Substitutions in a minibinder against a CdvA-like protein

The starting design is a helical minibinder of 65 residues, and the prediction cannot place it reliably on its target, a CdvA-like coiled-coil domain-containing protein from Thermoprotei. All structures and effects described here are computed, not measured.

Target sequence: MIITLDQLDKFVGQMIKDEYGRILGKLVMVYSNVSGEVESIELSINDAMYEGVPASRIKLTPDGLVVVPEWKVKALDIENKLDRVKKRLRATEDLYRKGTVPVHAYEELKRKLEVEFRNLKEEVKKVKELLRKRAGELEDLIIRLEKDLTNLQVLYMSNEFSEASYKIAADFLRNNRTKSLDEKRDVEKHLELISKLETEAGEIRQAAEAPQQTLTTPSTPATQSMPKAESPIQVQVVDT

Starting binder sequence: GLEGLSRAEKREFFRKEFAELMERSEAALSSALFSGASREDRDRISDQILENFADFFDRVREAFS

A model of the two together, with the target as the first chain:
Amino acid sequence: MIITLDQLDKFVGQMIKDEYGRILGKLVMVYSNVSGEVESIELSINDAMYEGVPASRIKLTPDGLVVVPEWKVKALDIENKLDRVKKRLRATEDLYRKGTVPVHAYEELKRKLEVEFRNLKEEVKKVKELLRKRAGELEDLIIRLEKDLTNLQVLYMSNEFSEASYKIAADFLRNNRTKSLDEKRDVEKHLELISKLETEAGEIRQAAEAPQQTLTTPSTPATQSMPKAESPIQVQVVDT
Amino acid sequence: GLEGLSRAEKREFFRKEFAELMERSEAALSSALFSGASREDRDRISDQILENFADFFDRVREAFS
Repeated sequence: MIITLDQLDKFVGQMIKDEYGRILGKLVMVYSNVSGEVESIELSINDAMYEGVPASRIKLTPDGLVVVPEWKVKALDIENKLDRVKKRLRATEDLYRKGTVPVHAYEELKRKLEVEFRNLKEEVKKVKELLRKRAGELEDLIIRLEKDLTNLQVLYMSNEFSEASYKIAADFLRNNRTKSLDEKRDVEKHLELISKLETEAGEIRQAAEAPQQTLTTPSTPATQSMPKAESPIQVQVVDT
Repeated sequence: GLEGLSRAEKREFFRKEFAELMERSEAALSSALFSGASREDRDRISDQILENFADFFDRVREAFS
């Protein structure tokens, strides 16, 4: 989806959140091309720090403008690529099974898809490492926020905070812990989906490379009995 | 100085100031996650947030004492 300058004007000067509800900063600048298509935005973090966000990481929701984390952009991209390769592998095998493509065309297409899948597996490895790193960072933050809540409770029980002050500060820490838990669960969900898609594509590829067992058409001698001593034990043709 | 402000004016001043502190604190944590800051840097930011909360509530206590 292309976001236009006109769609973002009303958000200038507003605090912008990520998909998990965290405040990231104030929208101070929108950069567009000559056609008014947004290329990036700039957020003010603390009056001294600014962060650029490319258009690929922003989206308009019913609740406003949100920023998508980089790990999620990369995860969605690799998921789409894996799903596409999986579907193409399945379609190629189905067309060959139906006899609608010549063997030479099938073999060429299969080879191209296998190269594409192999290259994609290297990208998958990198994306999984990014997601695991992010999940670890989120776990560290969750543990720290739990420690901070305990320290805050000790200060309250020692009469160093009023109850009202304690509740406000505790709610801040708990809300940030919840947002980090929500993101970590989303990271883990996407790790599982990527692994599922990779496995499914690999299963289709392995099925295409396994010896076909055509049980309805045995070789003329294969209608018979026991395999010979020198028969290949891996090749079992009841009907070819 | 907050001299000359009513108690209601002081409460509103601090309510606004604390809202801004919470927003800056959350943005600092989010920026550290966004930039891939080290665990040590994230811990320092968390320590500063807790200190800033403690300092803020000390200021409130003094203003209404």

Each mutant is compared with the parent sequence, the best design up to that point.

The first mutant assessed is S30Q, and its predicted binding is weaker than that of the parent sequence. The substitution lengthens a small polar side chain in the binder's first helix. Neither version has a dependable placement, so contacts cannot explain the loss.

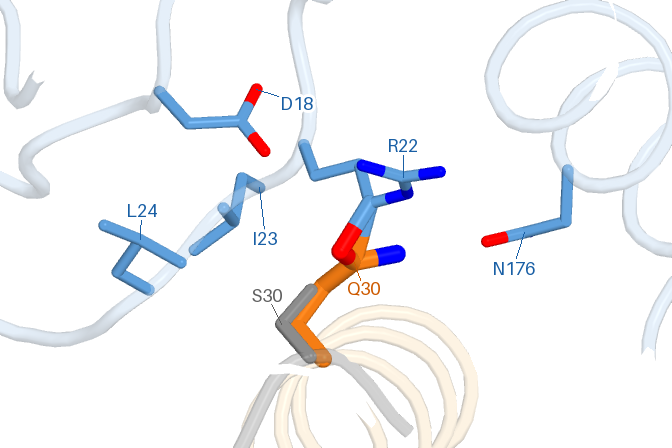
S30Q near target Arg22, Ile23 and Leu24, with the old side chain in gray, the new one in orange and target residues in blue. Dashes in these pictures mark polar contacts in a single prediction; some don't hold up in repeat predictions, and the text doesn't count them.

The binder bearing F57Y is predicted to hold the target about as well as the parent sequence. Adding a hydroxyl to this ring in the second helix leaves the placement uncertain, and binder Phe57 is kept.

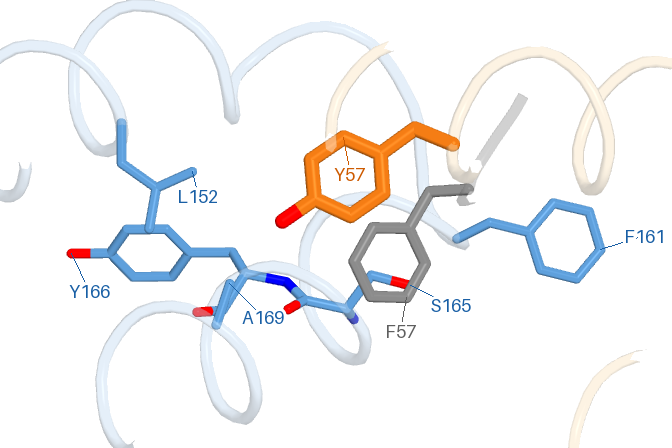
F57Y with target Leu152, Phe161 and Ser165.

Next is S30W, which is computed to bind more weakly than the parent sequence. Its position on the target is also unresolved. Since glutamine and tryptophan both fall short of serine, binder position 30 may have little room.

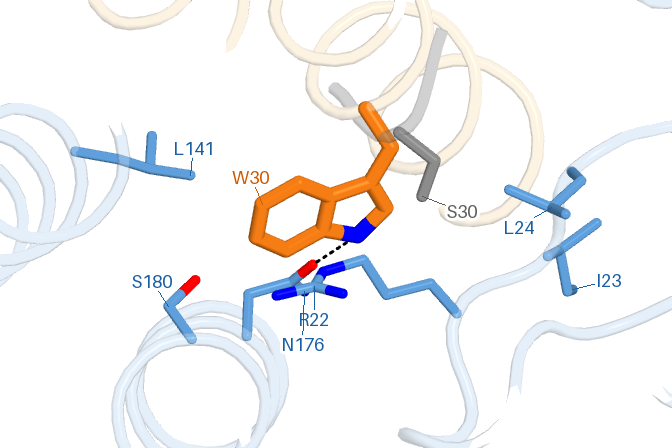
S30W with target Arg22, Ile23, Leu24 and Leu141.

The effect of F53L is to reduce predicted binding. Leucine keeps this second-helix site hydrophobic but gives up the broad aromatic face. No reliable contacts show whether that is the cause, and the starting design remains the parent sequence.

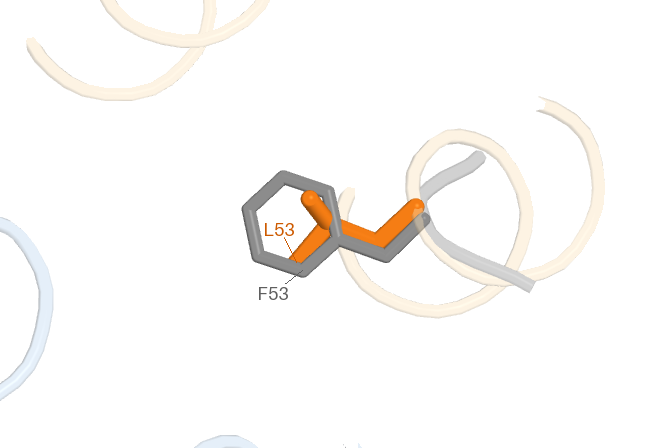
F53L, with the old binder laid onto the new pose and no target residue close enough to draw.

According to the prediction, M22L makes the binder better at holding the target. The complex now has a well-defined arrangement, with Leu22 of the binder's first helix against target Phe172. Leucine is branched and less flexible than methionine, and may offer the ring a steadier surface. M22L is carried forward.

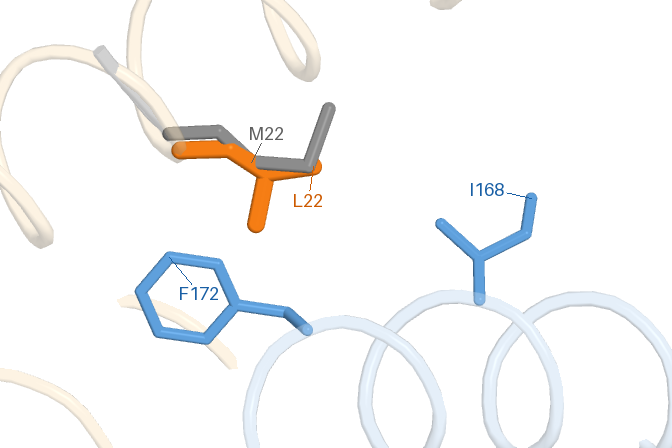
M22L with target Ile168 and Phe172.

For the A27M mutant, modelled binding is stronger than that of the parent sequence. Binder Ala27 only grazes target Ile23, Leu24 and Ile45, whereas methionine rests against target Met15, Ile23 and Leu24. The longer chain appears to fill a hydrophobic patch that alanine hardly reaches. Elsewhere, binder Leu33 gains contact with target Arg22, and binder Ala54 leaves target Phe161. A27M is retained.

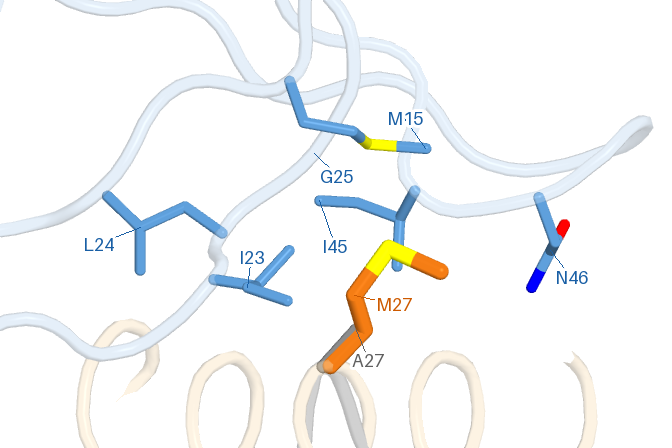
A27M with target Met15, Ile23, Leu24 and Ile45.

The binder bearing L22M+S30Q is expected to stick far worse than the parent sequence, and is dropped. Its placement becomes uncertain again. In the parent sequence, binder Leu22 meets target Phe172, while binder Ser30 nestles against target Arg22 and Leu24 and hydrogen bonds to the backbone of target Ile23. So close a fit could explain why larger residues fare poorly at position 30. Given the earlier single mutants, both substitutions probably contribute.

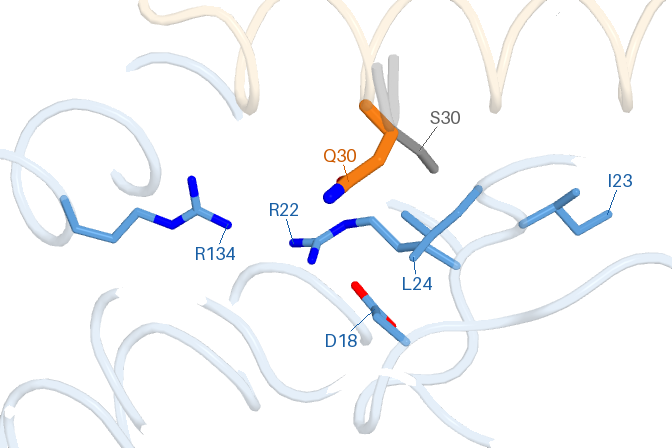
S30Q, from L22M+S30Q, with target Arg22, Ile23 and Leu24.

Evaluated next, L50E+F57N is predicted to bind far more weakly than the parent sequence. Binder Leu50 lies against target Asn151, but glutamate there brings a negative charge close to target Asp148. Binder Phe57 contacts target Phe161 and Ser165; asparagine still touches that ring and adds hydrogen bonds to target Glu160 and Ser162. Charge repulsion, lost hydrophobic surface or both may outweigh these bonds and new packing elsewhere. Neither substitution is kept.

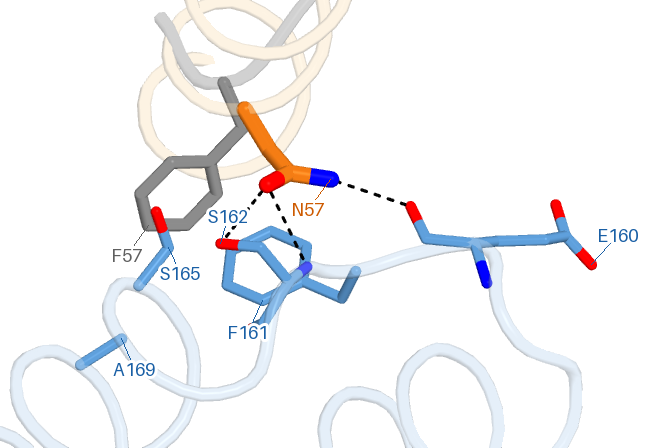
F57N, from L50E+F57N, with target Glu160, Phe161 and Ser162.

The effect of E23F+D47Y is to cut predicted binding sharply, and the pair is discarded. Binder residue 23 only brushes target Met15 and Ile23 in either form. Binder Asp47 forms a salt bridge with target Arg144, whereas tyrosine finds no lasting partner. Binder Glu26 also loses its hydrogen bond to the target Ile23 backbone, and binder Leu33 parts from target Leu138. The broken salt bridge is a plausible cause, though it is not tested alone.

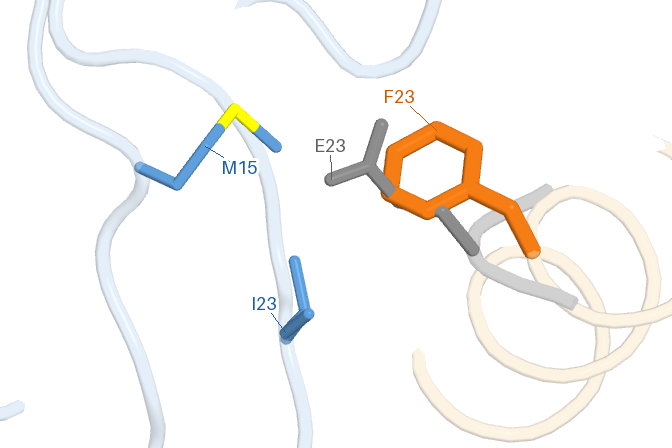
E23F, from E23F+D47Y, with target Met15 and Ile23.

By the prediction, S35R+R39K improves the binder's hold. Binder Ser35 has no stable partner, while the longer arginine reaches target Met49. At binder position 39, lysine still touches target Asp140 but lacks arginine's salt bridge. Binder Phe34 also gains contact with target Leu24 and Val53. The added packing may account for the gain, but neither substitution can be credited separately. Both enter the parent sequence.

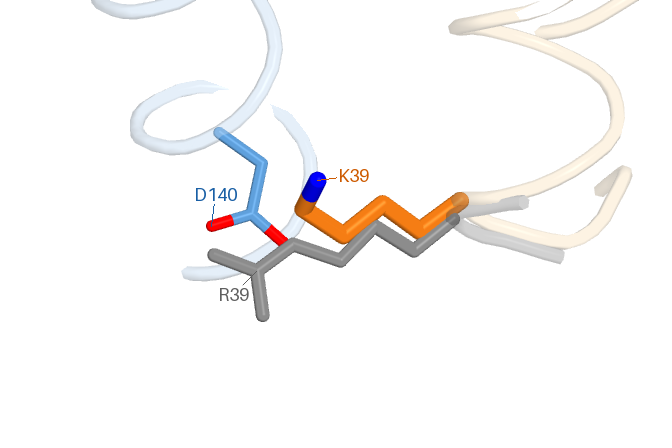
R39K, from S35R+R39K, with target Asp140.

For the L22I mutant, computed binding is on par with that of the parent sequence. Isoleucine keeps the contact with target Phe172 and adds target Ile168, but binder Leu33 leaves target Leu141 and binder Arg42 loses its salt bridge to target Asp140. Either branched side chain seems to suit the site, and leucine stays.

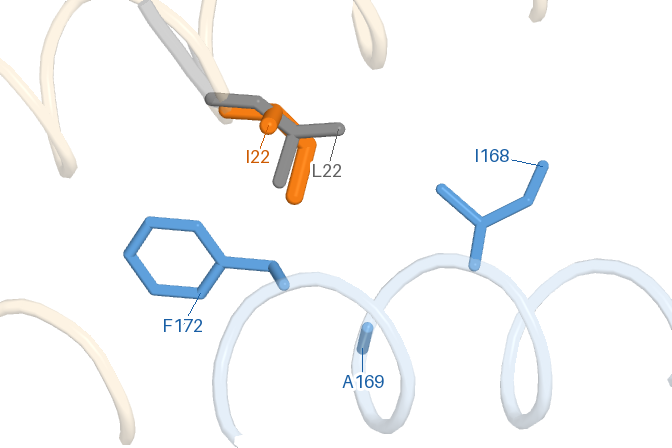
L22I with target Ile168, Ala169 and Phe172.

The binder bearing S25V+K39I is predicted to stick far worse than the parent sequence. Binder residue 25 lies against target Phe172 as either serine or valine. Binder Lys39 contacts target Asp140, whereas isoleucine only skims target Arg144. Removing a positive charge beside an acidic residue may be part of the cost. The pair is rejected.

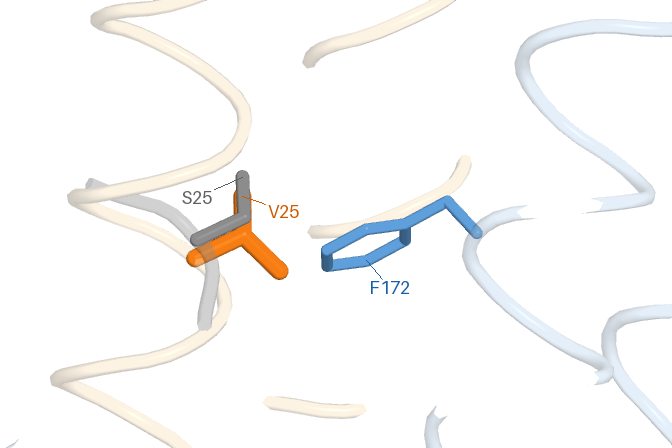
S25V, from S25V+K39I, with target Phe172.

Next comes L33S, which is modelled as binding far more weakly than the parent sequence. Binder Leu33 packs among target Arg22, Leu138 and Leu141, and its backbone hydrogen bonds to target Arg134. Serine offers only a hydrogen bond to that same Arg134, and binder Phe34 loses target Leu24. The site appears to need nonpolar bulk, and leucine is retained.

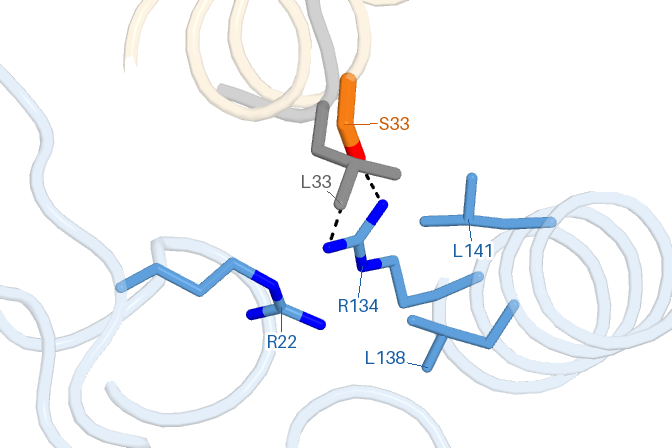
L33S with target Arg22, Arg134, Leu138 and Leu141.

On its own, S25V reduces predicted binding and is not kept. Valine, like serine, touches target Phe172. Binder Leu50 gains contact with target Asn151 and Leu152, while binder Lys39 loses target Asp140. These contacts give no clear explanation, although valine's branching near the backbone generally suits helices poorly. The loss is smaller than with S25V+K39I, suggesting that K39I adds a penalty in that pair.

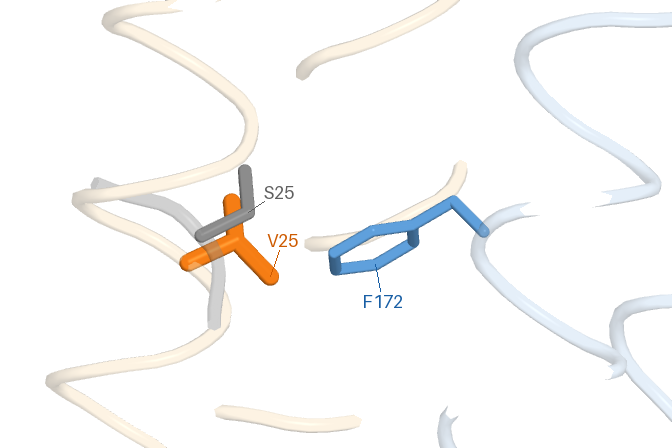
S25V alone, with target Phe172.

According to the prediction, V60E makes the binder far better at holding the target. Binder Val60, near the end of the second helix, makes no persistent contact, whereas glutamate hydrogen bonds to target Ser165. Binder Phe18, Phe57 and Asp58 also gain contacts with target Ser165, Leu152 and Phe161, respectively. The longer, polar side chain may anchor this end of the binder and help its neighbours settle. V60E is carried forward.

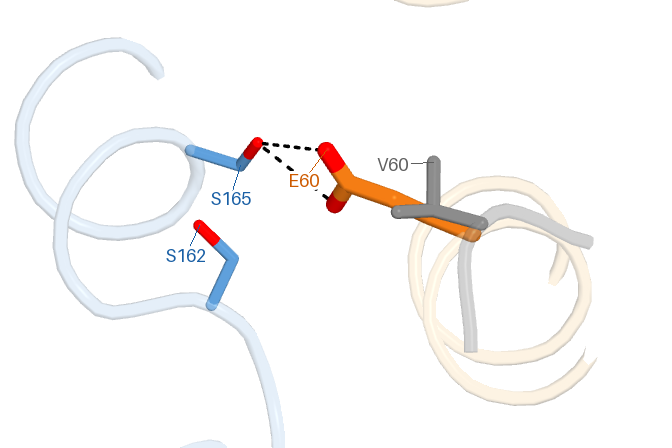
V60E with target Ser162 and Ser165.

The best design overall carries M22L+A27M+S35R+R39K+V60E. Its modelled interface is well defined, and its predicted binding is far stronger than that of the starting design.

Final binder sequence: GLEGLSRAEKREFFRKEFAELLERSEMALSSALFRGASKEDRDRISDQILENFADFFDREREAFS

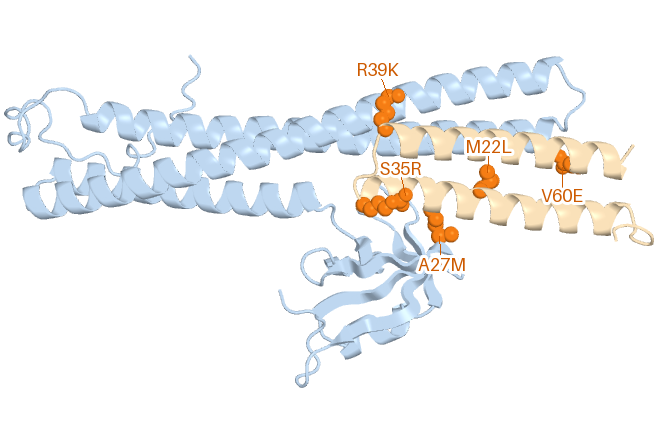
The whole final complex, with the target in pale blue, the binder in pale orange and side chains that differ from the start as orange spheres.

Against this target, the predictions favor hydrophobic anchors along the binder's first helix: leucine or isoleucine at 22 against target Phe172, methionine at 27 beside target Ile23 and Leu24, and leucine at 33 against target Arg22 and Leu141. Among these anchors they favor serine at 25 and at 30, the latter bonding to the target backbone. On the second helix, they favor aromatic rings at 53 and 57, facing target Phe172 and Phe161, respectively.

The favored polar residues are aspartate at binder position 47 opposite target Arg144, glutamate at 60 reaching target Ser165, and arginine at 35 together with lysine at 39, the latter beside target Asp140. Support for positions 35, 39, 47 and 50, and for needing a ring at 57, comes only from paired substitutions. The predictions disfavor bulk at 30, valine at 25, methionine at 22, leucine at 53 and serine at 33. With less certainty, they also disfavor an acid at 50 near target Asp148 and the removal of charge at 39 or 47.